# Pairing a helical minibinder with a winged helix-turn-helix regulator

A protein surface rich in polar and charged groups is already well served by water. A binder that covers it must replace the hydrogen bonds it displaces, accommodate the charges and fit closely around whatever nonpolar surface is available. This was the problem posed by the target, a winged helix-turn-helix transcriptional regulator, to a three-helix minibinder of 64 residues.

Target sequence: MKLNSTCIREQADDMQIERSQQLMAQLAPTVDYLSTSLSLIGNPVRLQILYLLHLEHKLCVCDLSDILGMTLSAVSQHLRKLKDRDFVSTERQGQTIYYLLTAAHLPLLTSIFHFFIPIVDEKNN

Starting binder sequence: DDSEDDLRAAIRALVAAVRLFKRNPNRGSRRILQEVHAEIEDEFGDDDDALDEAFAAIDDVERE

The two are predicted to dock like this:
Amino acid sequence: MKLNSTCIREQADDMQIERSQQLMAQLAPTVDYLSTSLSLIGNPVRLQILYLLHLEHKLCVCDLSDILGMTLSAVSQHLRKLKDRDFVSTERQGQTIYYLLTAAHLPLLTSIFHFFIPIVDEKNN
Amino acid sequence: DDSEDDLRAAIRALVAAVRLFKRNPNRGSRRILQEVHAEIEDEFGDDDDALDEAFAAIDDVERE
């Protein structure tokens, strides 16, 4: 046994390592997209906003402030971050601006929203 | 700059609308607030610095 090895292992599977290196290189854009997206939406308030927009289709800043029990400033800040990364967009209807989910991230969000589905208890219906 | 003056006027309107709604919450003051917010989003919605300034300005009012 050589005591001078930097990584102590009996043998390396060079083909396994090379395949994994190539795969990670190919996946780099996907990993970047997911890591930045999850970092943004890994906030309780932003997750709640996204889910509320999924349920209600569109909401204005006052609606979200009322539902979440938060100040307009706090809600607006979260909405801005979501809009900057294209998770939400705005729609003017009359004299009110509504926020709604974009299609850009729907596959990611749909997977996450699956966890929000309430467990149905037939005894308690 | 005329655009900077427009932003300051919009911020003053927003602060006033927030203060009005906090002190007298009703359908009228809520509608005014929604309208002023919509005007700011229409005019400055793609200007991150303007929006940051506007919502920072009402933060102190909302914490009163």

All structures and binding effects described here came from computation, not from experiment. Each mutant was made from, and compared with, the best design up to that point, called the template.

## The binder's second and third helices

The first mutant carried valine in place of Glu41, in the binder's second helix. The starting design could not be placed reliably on the target, so none of its residues had assignable partners. Predicted binding was about the same, and the edit was not kept. The mutant's position was also uncertain, suggesting that trading this charge for a small hydrophobic group was not enough to establish an interface.

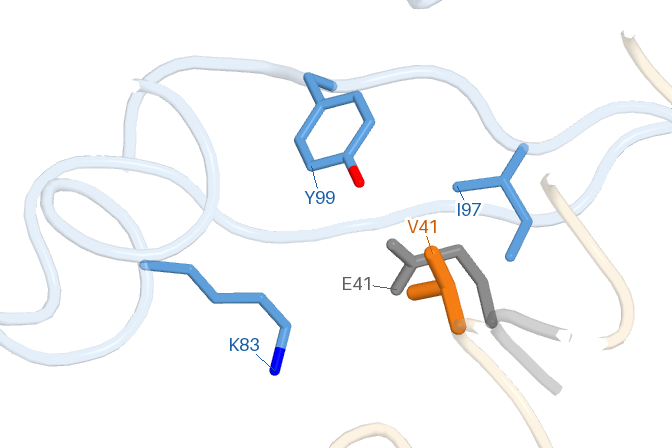
Valine in place of Glu41 near target Lys83, Ile97 and Tyr99, with the old side chain gray, the new one orange and target residues blue. Dashes in these pictures mark polar contacts in a single prediction; the description keeps to bonds found in a majority of the models.

Serine in place of Glu62 shortened and neutralized a side chain in the third helix. This edit was expected to hurt. With no dependable arrangement for either complex, contacts could not explain why.

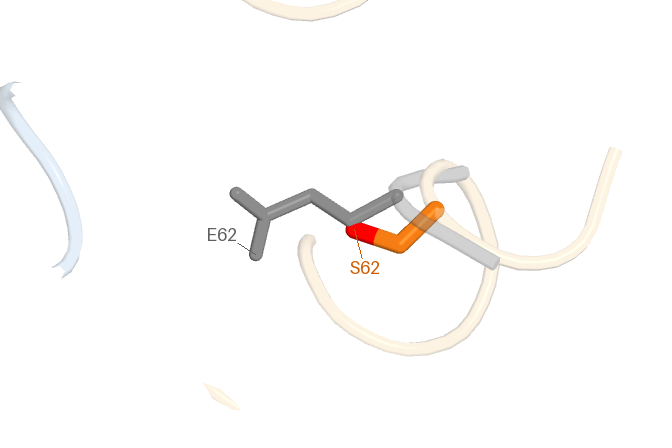
Serine in place of Glu62, with the old binder laid onto the new pose and no target residue near enough to draw.

The next mutant combined isoleucine in place of Leu33, aspartate in place of Glu41 and asparagine in place of Asp42, all in the second helix. It was predicted to bind worse. No definite interface emerged, and the loss could not be traced to any one edit.

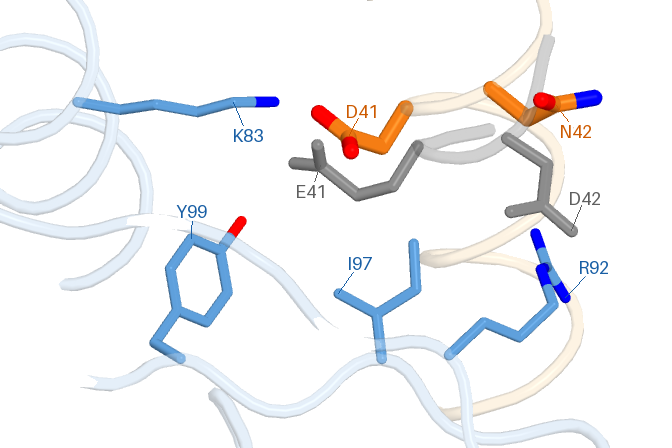
Aspartate in place of Glu41 and asparagine in place of Asp42, with target Lys83, Arg92, Ile97 and Tyr99.

Aspartate in place of Glu35, asparagine in place of Glu41 and arginine in place of Asp42 made the same helix less acidic. Together they were expected to hurt. The binder's placement remained unresolved, as did the cause.

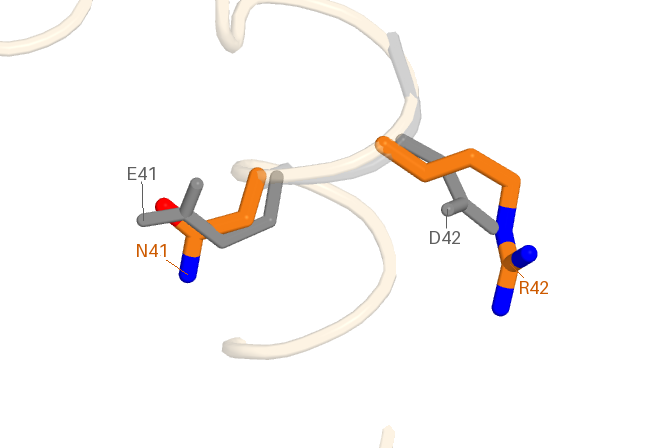
Asparagine in place of Glu41 and arginine in place of Asp42, with the old binder laid onto the new pose and no target residue within drawing range.

Leucine in place of Glu41 was then paired with leucine in place of Phe55, in the third helix. Worse binding was predicted, again without a trustworthy structure to account for it.

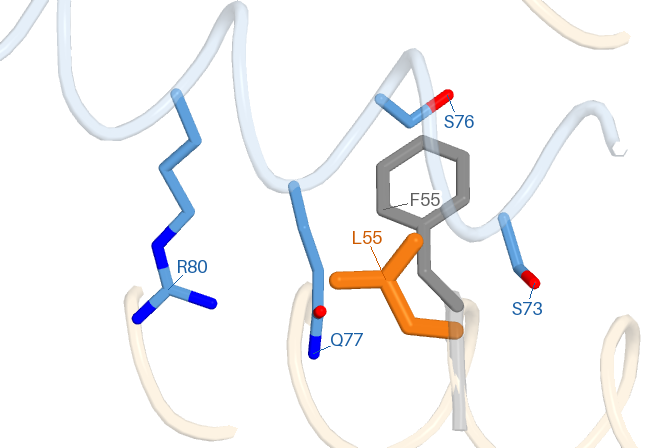
Leucine in place of Phe55, with target Ser73, Ser76, Gln77 and Arg80.

Another mutant of the starting design carried serine in place of Glu35 and isoleucine in place of Phe55. It was predicted to bind better and became the template. The binder now had a defined position. Its Ser35 lay against target Gln95, their backbones joined by a hydrogen bond, while its Ile55 rested on target Ser73, Ser76 and Gln77. A small residue at 35 may have let the backbones approach, and isoleucine may have suited the contour of the target helix, but neither edit was tested alone.

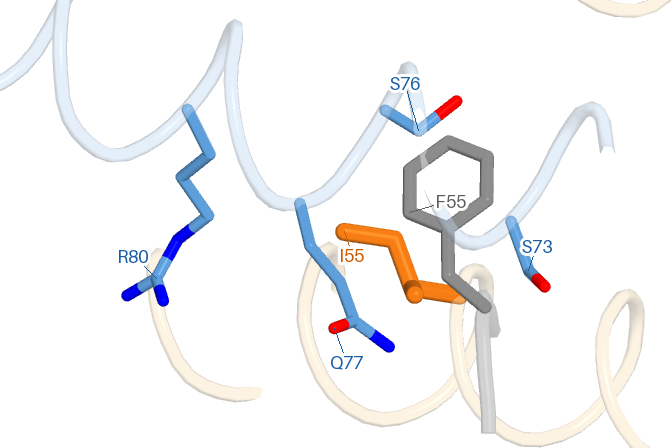
Isoleucine in place of Phe55, with target Ser73, Ser76, Gln77 and Arg80.

## The surface around target Val61, Leu72 and Ser73

Tyrosine in place of His37 altered a second-helix residue that had touched target Val61 and Ile97. The edit was expected to help greatly and was carried forward. Tyr37 kept the contact with Val61, leaned on target Tyr99 and formed hydrogen bonds with target Ser76 and Tyr99. Binder Ala38 also gained contact with target Thr96. The longer aromatic side chain probably suited this mixed patch because its ring could cover nonpolar surface while its hydroxyl reached polar partners.

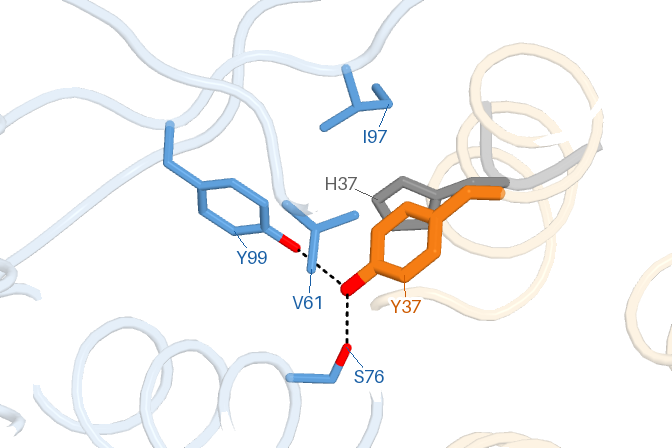
Tyrosine in place of His37, with target Val61, Ser76, Ile97 and Tyr99.

The next mutant had one edit in each helix: tyrosine in place of Phe21, glutamate in place of Asp42 and methionine in place of Ile58. Phe21 had lacked a consistent partner, Asp42 had formed a salt bridge with target Arg92, and Ile58 had touched target Leu72 and Ser73. Better binding was predicted, and all three edits entered the template. Tyr21 only grazed target Asp66 and Leu72, Glu42 preserved the salt bridge, and Met58 contacted Ser73 alone. Binder Leu33 and Tyr37 gained packing against target Leu72 and Ser76, respectively, while binder Asp59 lost its packing against Ser73. A small resettling of the interface may explain the gain, which could not be assigned to a single edit.

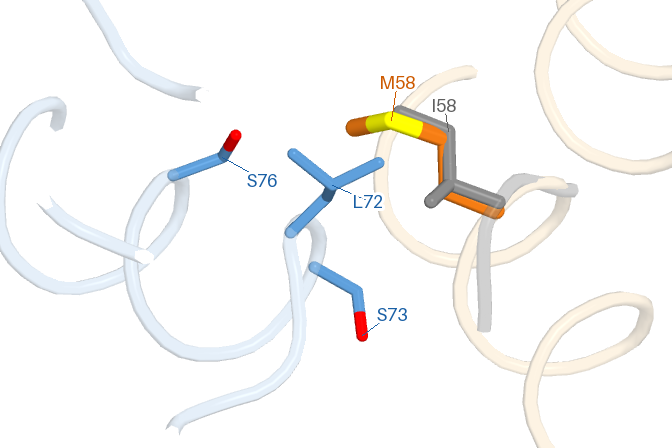
Methionine in place of Ile58, with target Leu72, Ser73 and Ser76.

Tyrosine in place of Val18, lysine in place of Arg30 and asparagine in place of Met58 again spanned all three helices. On the target, Val18 had touched Leu72, Met58 had touched Ser73, and Arg30 had lain against Cys62 while forming salt bridges with Asp63 and Asp66. This mutant was predicted to bind far worse. It had no reliable placement, and crowding at 18, shorter reach at 30 or lost nonpolar packing at 58 could each have contributed.

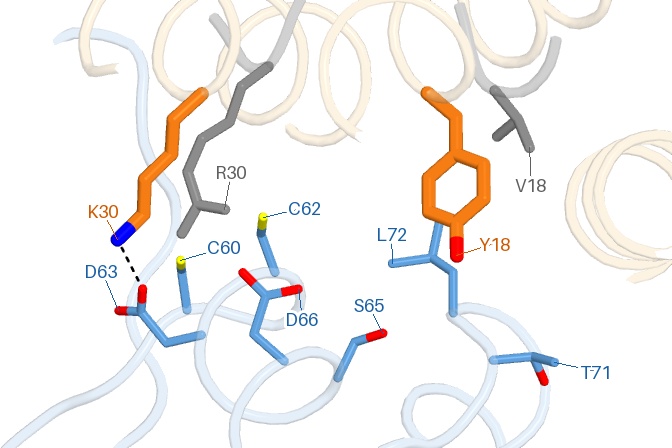
Lysine in place of Arg30 and tyrosine in place of Val18, with target residues including Cys62, Asp63, Asp66 and Leu72.

Tyrosine in place of Met58, the residue resting on target Ser73, was then tried alone. It was expected to hurt severely. The complex became poorly defined, perhaps because a space that accepted isoleucine or flexible methionine could not hold a rigid ring.

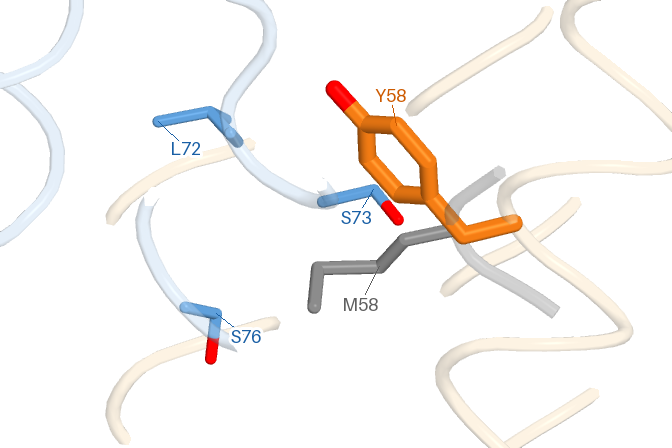
Tyrosine in place of Met58, with target Leu72, Ser73 and Ser76.

## Target Lys83 and the strands of the wing

Lysine in place of Glu41 was combined with glutamate in place of Asp46, a binder loop residue. Glu41 had formed a salt bridge with target Lys83 and touched target Thr90 and Ile97, whereas Asp46 had merely brushed Lys83. Far worse binding was predicted. The binder no longer settled in a definite position. Repulsion between the new lysine and Lys83 was a plausible cause, although the loop edit may have contributed. The earlier indifference to valine at 41 did not contradict this, since that template had no established interface to lose.

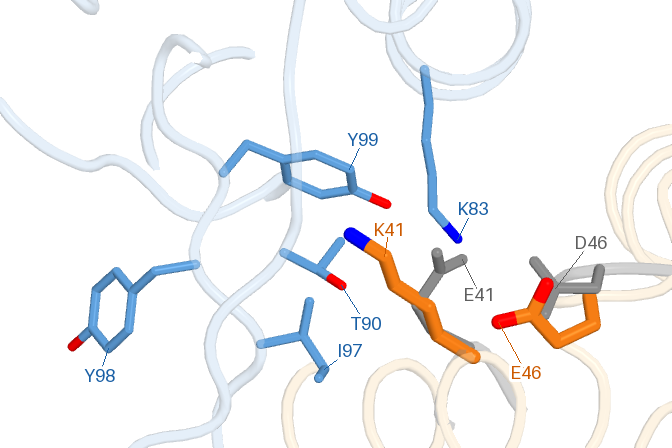
Lysine in place of Glu41 and glutamate in place of Asp46, laid onto the template's pose, with target residues including Lys83, Thr90 and Ile97.

Tryptophan in place of Ala38 enlarged a second-helix side chain that had sat against target Thr96 and Ile97. The mutant was predicted to bind worse. Trp38 touched target Arg92 and Ile97, and binder Tyr21, Gln34 and Tyr37 gained contacts with target Cys60 and its surroundings: Tyr21 with Cys62, Gln34 with Cys60 itself and Tyr37 with Ile97. However, the hydrogen bonds from Gln34 to target Thr96 and from Tyr37 to target Tyr99 disappeared, as did the salt bridge from binder Arg30 to target Asp66. The bulky ring apparently shifted the helix, adding packing at the expense of well-aligned polar interactions.

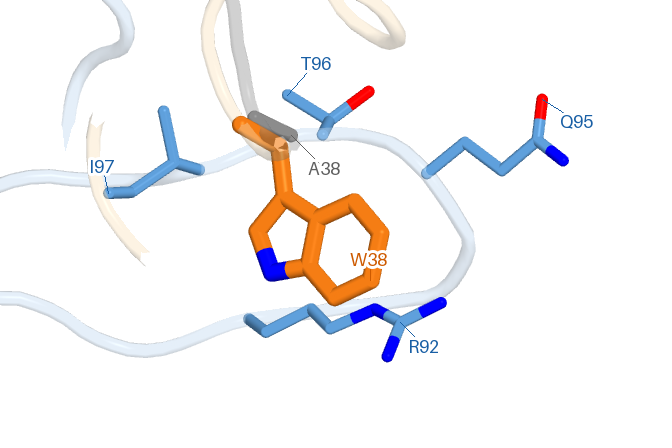
Tryptophan in place of Ala38, with target Arg92, Gln95, Thr96 and Ile97.

## The acidic patch at target Asp63 and Asp66

One mutant carried tryptophan in place of Arg30 and leucine in place of Tyr37. The arginine had paired with these target aspartates, and the tyrosine had engaged target Val61, Ser76 and Tyr99. The combination was expected to hurt greatly. No dependable complex remained, plausibly because tryptophan could not supply the charge and leucine could not supply the hydroxyl, though their shares could not be separated.

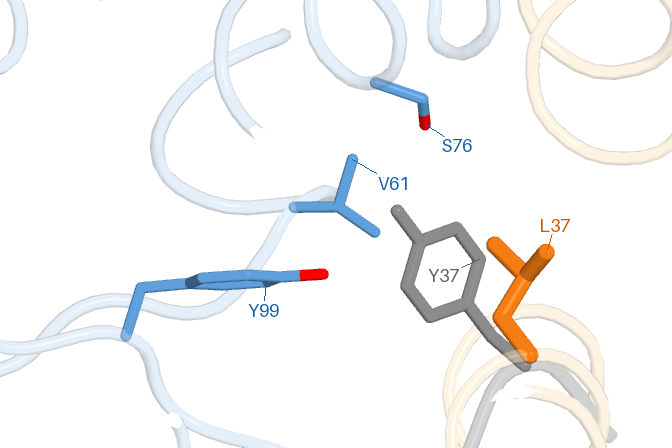
Leucine in place of Tyr37, laid onto the template's pose, with target Val61, Ser76 and Tyr99.

Alanine in place of Arg30 truncated the side chain that had met target Cys62, Asp63 and Asp66. The prediction was for worse binding. The binder remained docked, but Ala30 made no lasting contact, and binder Glu39 lost its salt bridge with target Arg92. This single edit suggested that arginine's charge and reach contributed to the interface without being indispensable for docking.

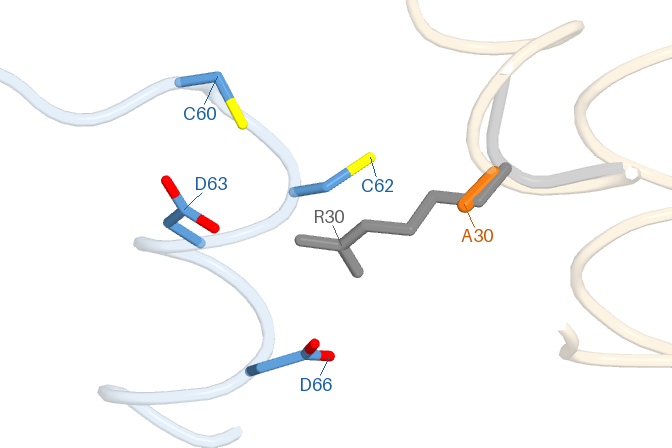
Alanine in place of Arg30, with target Cys60, Cys62, Asp63 and Asp66.

## The flanks at target Thr71 and Arg92

Leucine in place of Glu62 changed a residue that had lain against target Thr71 and Leu72, forming hydrogen bonds with the backbone of Leu72 and Ser73 and with the Ser73 side chain. This mutant was predicted to bind far worse. Its position on the target became uncertain. Backbone amides at the start of a helix lack partners within that helix, and glutamate had probably capped them in a way that leucine could not. Serine at this position had also been expected to hurt, albeit in the starting design.

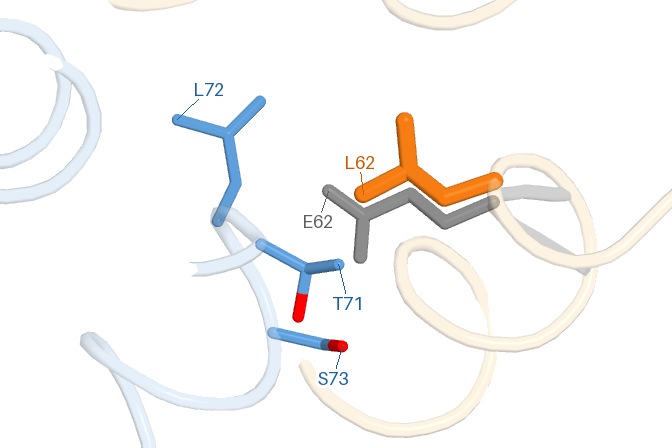
Leucine in place of Glu62, laid onto the template's pose, with target Thr71, Leu72 and Ser73.

Glutamate in place of Ala38 was paired with arginine in place of Glu39. Ala38 had fitted against target Thr96 and Ile97, and Glu39 had formed a salt bridge with target Arg92. These edits were expected to hurt severely. The binder could no longer be placed with confidence. A larger, charged residue in the close quarters at 38, repulsion between the new arginine and Arg92, or both may have been responsible.

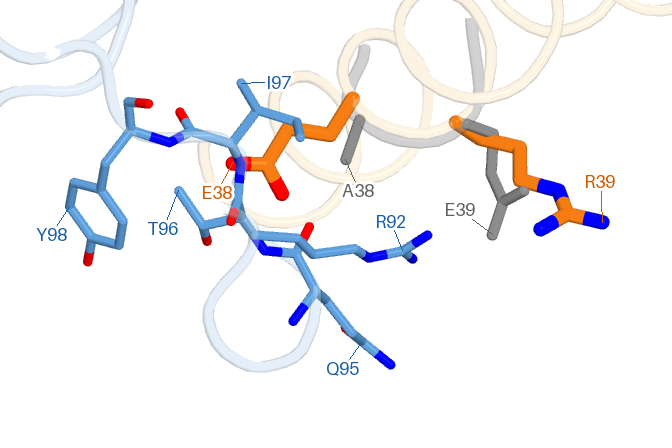
Glutamate in place of Ala38 and arginine in place of Glu39, laid onto the template's pose, with target residues including Arg92, Thr96 and Ile97.

## The interface as a whole

The best design overall was the template carrying Tyr21, Ser35, Tyr37, Glu42, Ile55 and Met58. It was predicted to bind far better than the starting design, through a confidently modelled interface.

Final binder sequence: DDSEDDLRAAIRALVAAVRLYKRNPNRGSRRILQSVYAEIEEEFGDDDDALDEAIAAMDDVERE

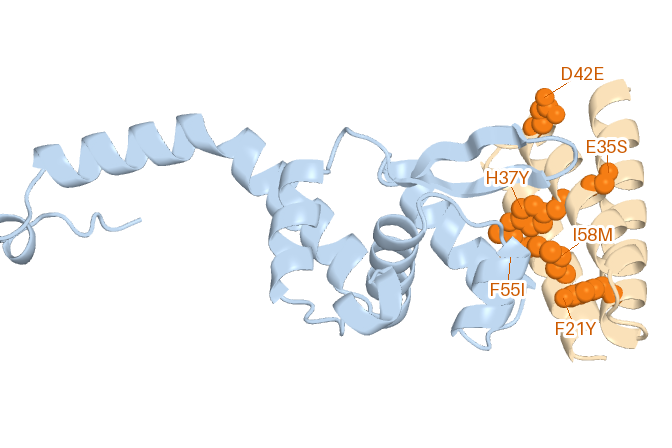
The final complex, with the target pale blue, the binder pale orange and side chains that differ from the start as orange spheres.

The predictions favored a binder that presented its second and third helices to the target. Single edits gave the clearest support to tyrosine at binder position 37, reaching target Ser76 and Tyr99, to glutamate at 62, capping the target helix at Leu72 and Ser73, and to arginine at 30, facing target Asp63 and Asp66. They also favored small alanine over tryptophan at 38, and methionine over tyrosine at 58.

Combined edits and modelled contacts gave less direct support to serine at 35, isoleucine at 55, aliphatic residues at 18 and 33 against target Leu72, and acidic residues at 39, 41 and 42 opposite target Arg92 and Lys83. Binder Asp48 and Leu51 met target Arg80 but were never varied. The predictions argued against bulky rings at 38 and 58, positive charges facing the target's basic residues, and hydrophobic replacements for the charged and hydrogen-bonding side chains at 30, 37 and 62.